The target was a NADAR domain-containing protein from Actinomycetes.

Target sequence: MTQHDSTPMFSGPLGFLSNFDETPFFVPQLGGEAASGEHAFNALKTLDPAEQRDVLAAPTPSLAKRQGRRVALRPGWDTGVRVWAMQRVLTAKYALPGLAQRLVDTGDLELVETNHWHDQFWGSCFCPRHEPVPGANMLGELTMAVRAHLSTVEGVSRD

Starting nanobody sequence: QWQLVESGGGLVQAGGSLRLSCTASGFTNGILMTGWYRQTAGNEREWVAFILRMGYGFYADSVEGRFTISRDNAKNTVYLQMNSLKPEDTAVYYCAAIARDPVTSRVFTYWGQGTPVTVSS

All structures and binding effects described here were predicted by computation, not measured.

The first variant, L52→Y in the binder's CDR2 (numbering runs sequentially along each chain), ranked far lower than the start. L52 had rested against target L142, and with tyrosine the binder could not be placed reliably. The larger, more polar ring probably did not fit this hydrophobic spot.

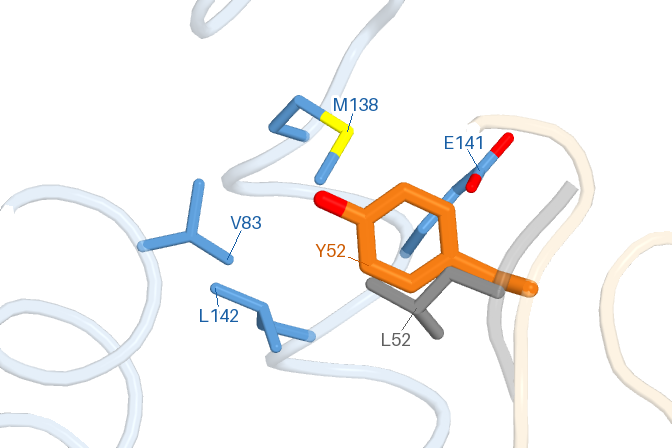
L52→Y laid onto the earlier pose near target M138, E141 and L142, with the old side chain gray, the new one orange and target residues blue. In every panel, a dashed line is a polar contact in that particular model; some don't hold up in repeat predictions, and the text doesn't count them.

R106→H, in CDR3, made the nanobody much less likely to bind, by the model. Arginine had formed a salt bridge with target D108, which the shorter, mostly neutral histidine is poorly suited to replace. The binder adopted a different pose, with H106 against target F126 and E131.

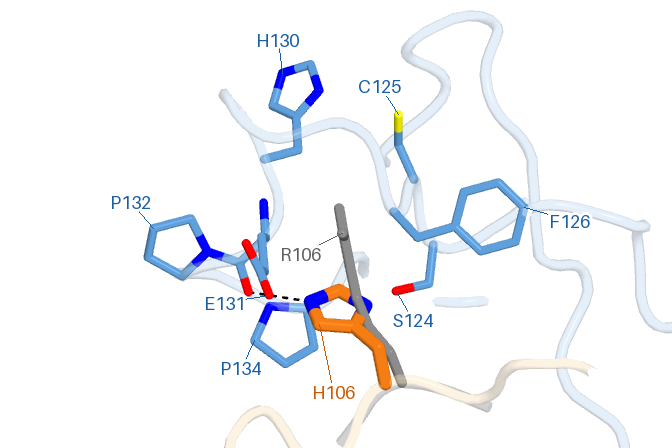
R106→H near target F126 and E131, with the old binder laid onto the new pose.

L32→F/R100→K was predicted to stabilize the complex and became the best design so far. In CDR1, F32 kept leucine's contact with target M144 and also reached E141, while K100 in CDR3 preserved the salt bridge to target E110. Elsewhere, binder M54 gained target F121, although some hydrogen bonds and packing were lost. The broader ring may have helped, but neither replacement was tested alone.

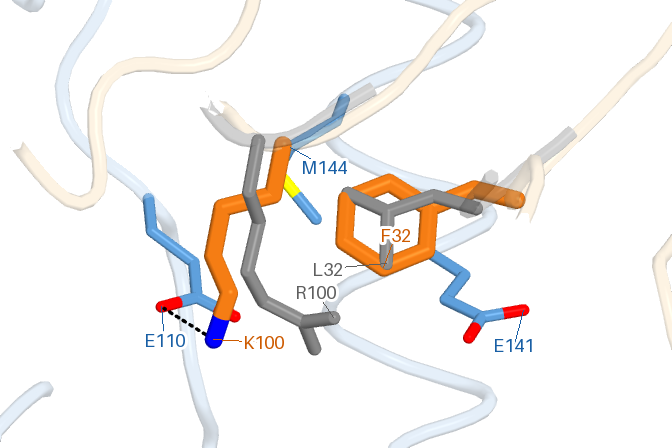
L32→F/R100→K with target E110, E141 and M144.

V107→E ranked far below this new best design. The CDR3 valine had packed against target E110 and M144 while its backbone hydrogen-bonded to that of target D108. Glutamate gave no dependable pose, plausibly because it put a negative charge in a nonpolar contact flanked by acidic residues.

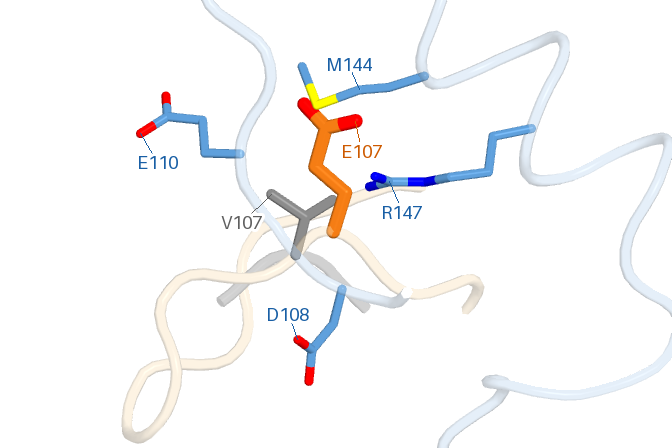
V107→E laid onto the earlier pose beside target D108, E110 and M144.

With F108→R, binding became more likely in the model, and the replacement was carried forward. The CDR3 phenylalanine had only grazed target D108, whereas arginine formed a salt bridge with it. A positive charge appeared to suit this acidic patch better than an aromatic ring.

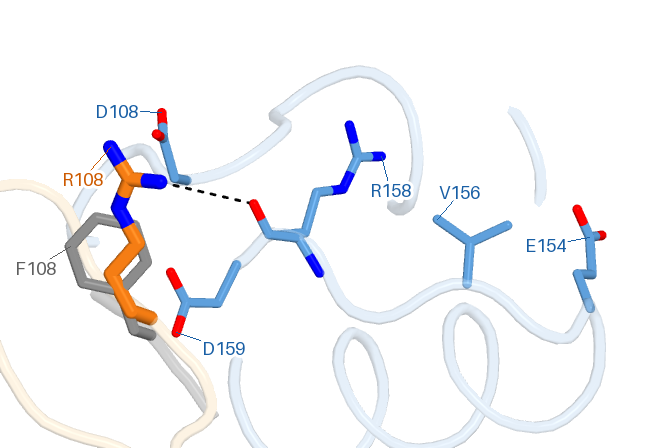
F108→R with target D108, R158 and D159.

R53→H/R108→Y was predicted to destabilize the complex severely. It removed the salt bridges from binder R53 to target E141 and from binder R108 to target D108, and no reliable pose remained. Lost charge pairing was a likely cause, although the damage could not be assigned to either position.

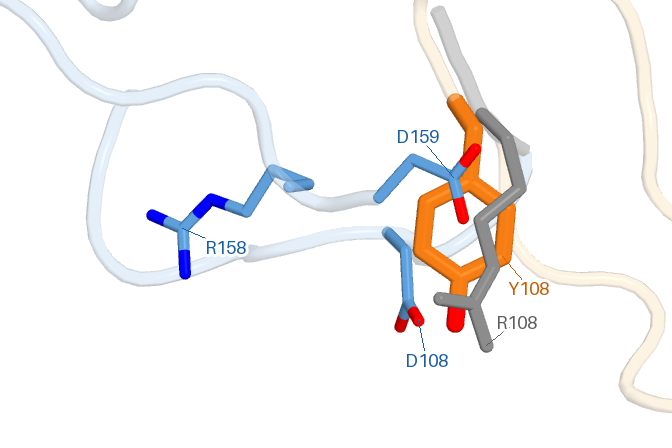
R108→Y laid onto the earlier pose near target D108, R158 and D159.

The double replacement R106→H/V107→H ranked far lower and left the binder's placement uncertain. It altered adjacent residues that had held target D108, E110 and M144. Because H106 alone had already been very damaging, this variant said little about H107.

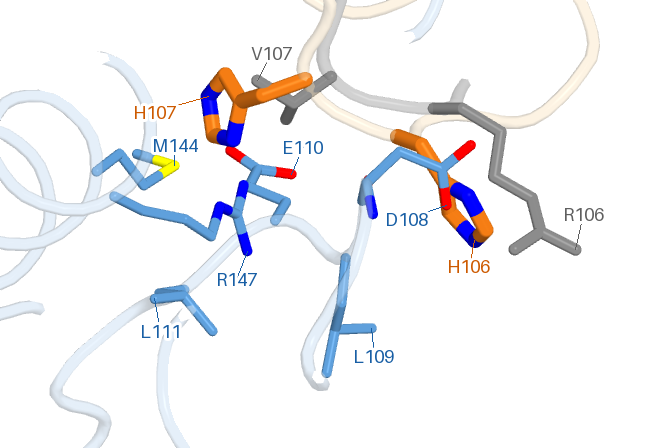
R106→H/V107→H laid onto the earlier pose beside target D108, E110 and M144.

By the model, V107→Q was much less likely to bind than the best design so far. Like glutamate, the neutral glutamine yielded no trustworthy pose, so charge repulsion could not explain both results. More probably, the space beside target M144 favored a compact, nonpolar side chain over a longer, polar one.

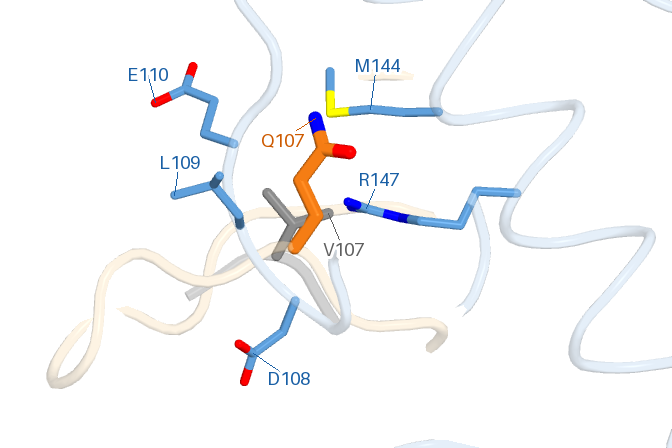
V107→Q laid onto the earlier pose near target E110, M144 and R147.

Y56→V, in CDR2, also ranked far lower. Tyrosine had spanned target V83 and M138, but valine reached only V83. Hydrophobic character alone seemed insufficient here without the reach of the ring.

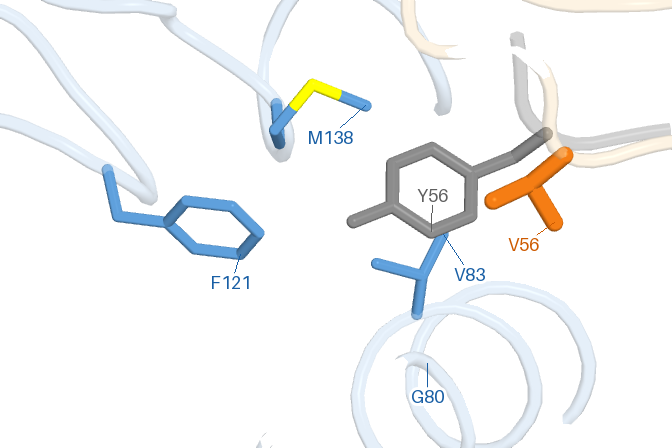
Y56→V with target G80, V83, F121 and M138.

For T109→Y in CDR3, the prediction was a less stable complex. Threonine had scarcely met target A148, whereas tyrosine packed against it and made a backbone hydrogen bond with target V156. Nearby, binder V107 lost target M144 and gained packing on D108, while binder M33 picked up M144. This rearrangement may have outweighed the gains, but the contacts offered no clear explanation.

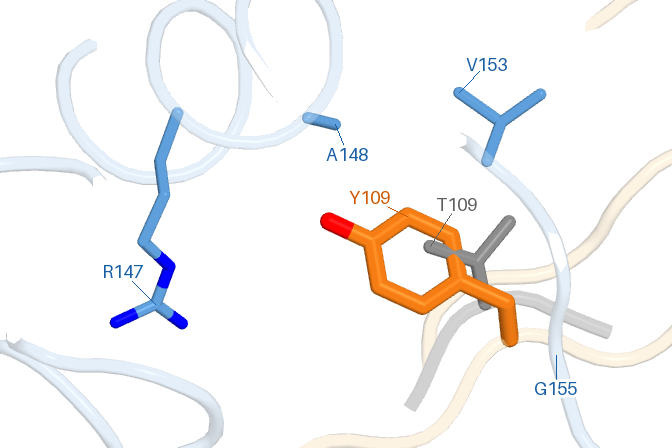
T109→Y with target R147, A148, V153 and G155.

I98→V/K100→Q left the ranking essentially unchanged and was not kept. The shorter V98 drew back from target A148, and Q100 replaced the salt bridge to target E110 with a hydrogen bond. These CDR3 positions appeared fairly tolerant, at least when changed together.

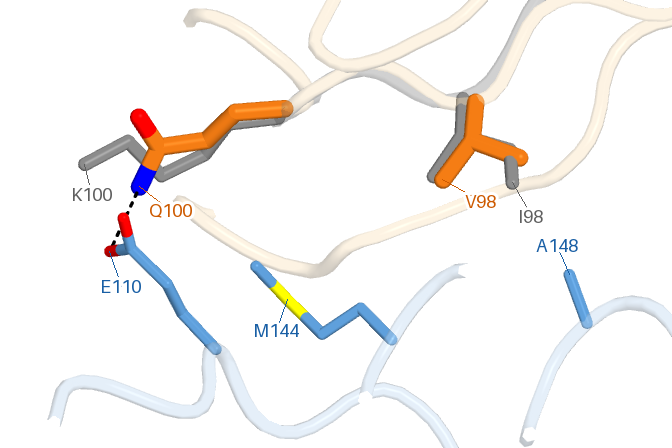
I98→V/K100→Q with target E110, M144 and A148.

F50→P lowered the modelled likelihood of binding. The CDR2 phenylalanine had covered target A145, and proline made no lasting contact with the target. Binder I98 took up A145 and binder Y56 reached target G80, apparently without making up for the ring. Proline may also have strained the local backbone.

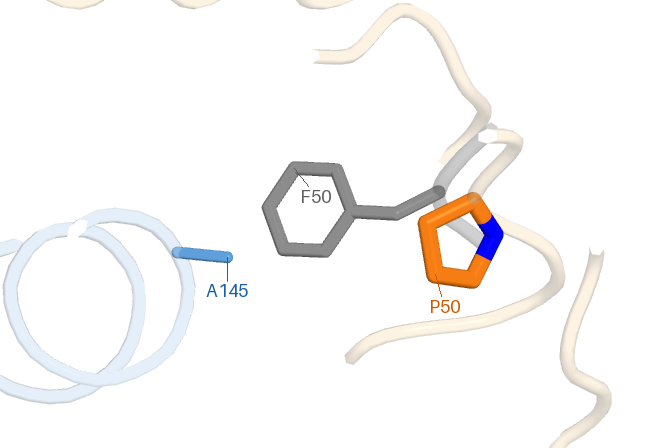
F50→P beside target A145.

R106→Y was predicted to destabilize the complex. Tyrosine still lay against target D108 but could not form the salt bridge, which suggested that charge mattered here in addition to packing.

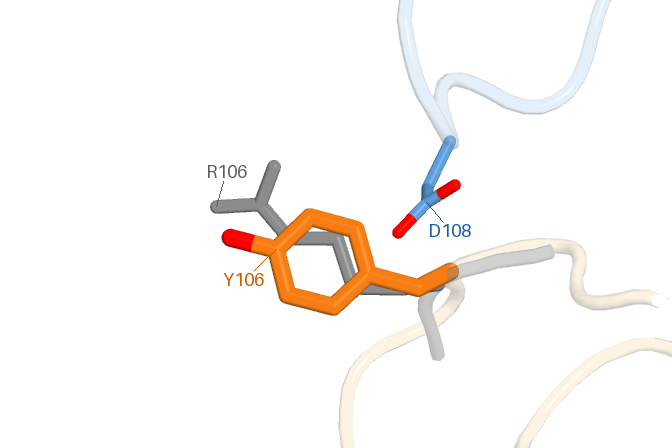
R106→Y beside target D108.

The variant Y56→K/R106→N ranked far lower. It gave up both the ring on target V83 and M138 and the R106 salt bridge to target D108. The binder moved to another pose, with K56 paired with target D105 and N106 against target E131. Both positions had been sensitive on their own, so either replacement could have been responsible.

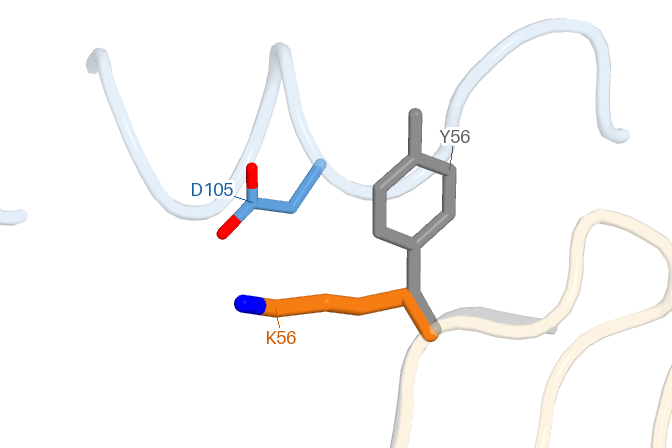
Y56→K near target D105, with the old binder laid onto the new pose.

F58→I, in CDR2, ranked higher and became the best design so far. Isoleucine kept the contacts with target Q87 and L142 but gave up V83 and W84. Meanwhile, binder M33, L52 and M54 gained contacts with target E141, M138 and A136, respectively. The smaller side chain may have let its neighbors settle more closely against the target.

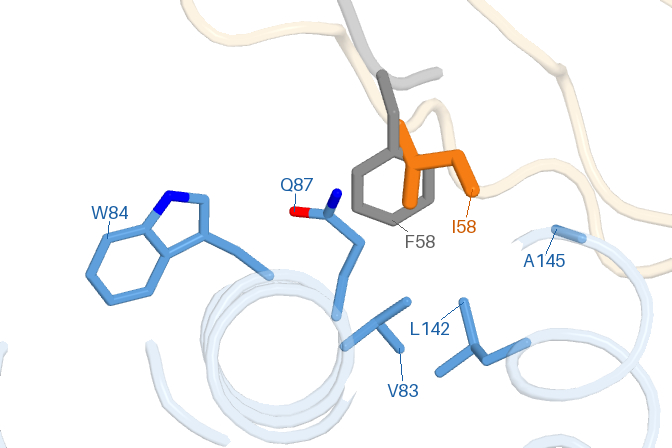
F58→I with target V83, W84, Q87 and L142.

F32→L/R106→K was about as likely to bind, by the model, and was not adopted. L32 kept target M144 but lost E110. K106 touched target D108 without a salt bridge, while binder R108 regained its own bridge to D108, which had lapsed in the best design so far. Keeping positive charge in this region may explain why lysine was tolerated, although it was not tested alone.

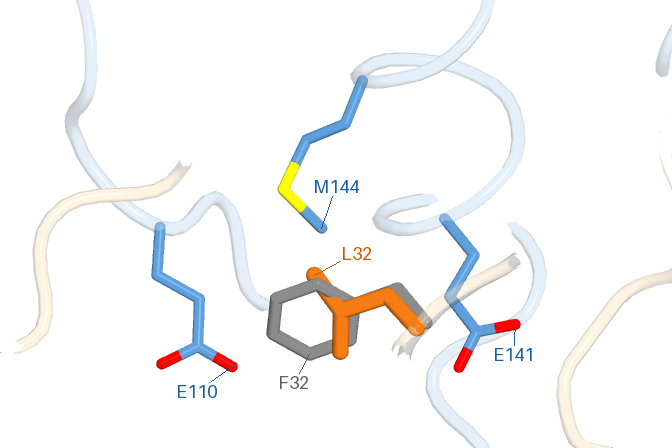
F32→L with target E110, E141 and M144.

The best design overall carried L32→F/F58→I/R100→K/F108→R. It ranked far higher than the start, and its interface was predicted with confidence.

Final sequence: QWQLVESGGGLVQAGGSLRLSCTASGFTNGIFMTGWYRQTAGNEREWVAFILRMGYGIYADSVEGRFTISRDNAKNTVYLQMNSLKPEDTAVYYCAAIAKDPVTSRVRTYWGQGTPVTVSS

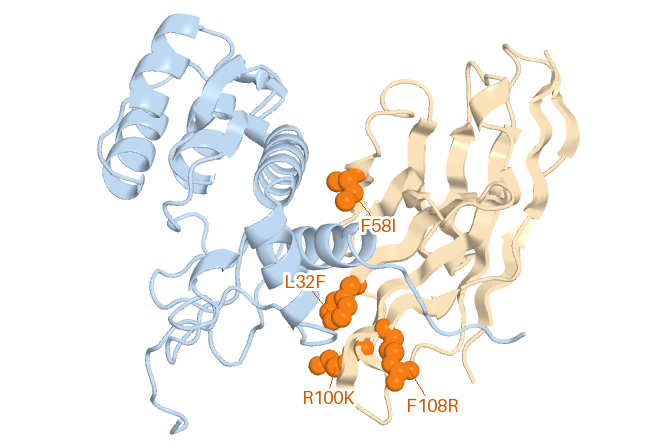
The final complex, with the target pale blue, the binder pale orange and the side chains that differ from the start as orange spheres.

The predictions favored a binder that met this target's acidic residues with positive charge: R106, supported by R108, at target D108, R53 at target E141, and K100 at target E110. The evidence was strongest at binder position 106, where every variant with a neutral residue ranked lower. Position 100 appeared to accept a neutral hydrogen-bond donor as well.

Nonpolar contacts were favored when their size matched the site. The preferred binder had compact V107 beside target M144, L52 and I58 on target L142, and aromatic rings at Y56, over target V83 and M138, and F50, over target A145. Either phenylalanine or leucine seemed workable at binder position 32. Backbone hydrogen bonds from binder V107 to target D108, and from binder T109 and W111 to target V156, added to the modelled interface. The predictions argued against long polar residues at binder position 107, tyrosine at 52 or 109, and trading the rings at 50 and 56 for small side chains such as proline and valine.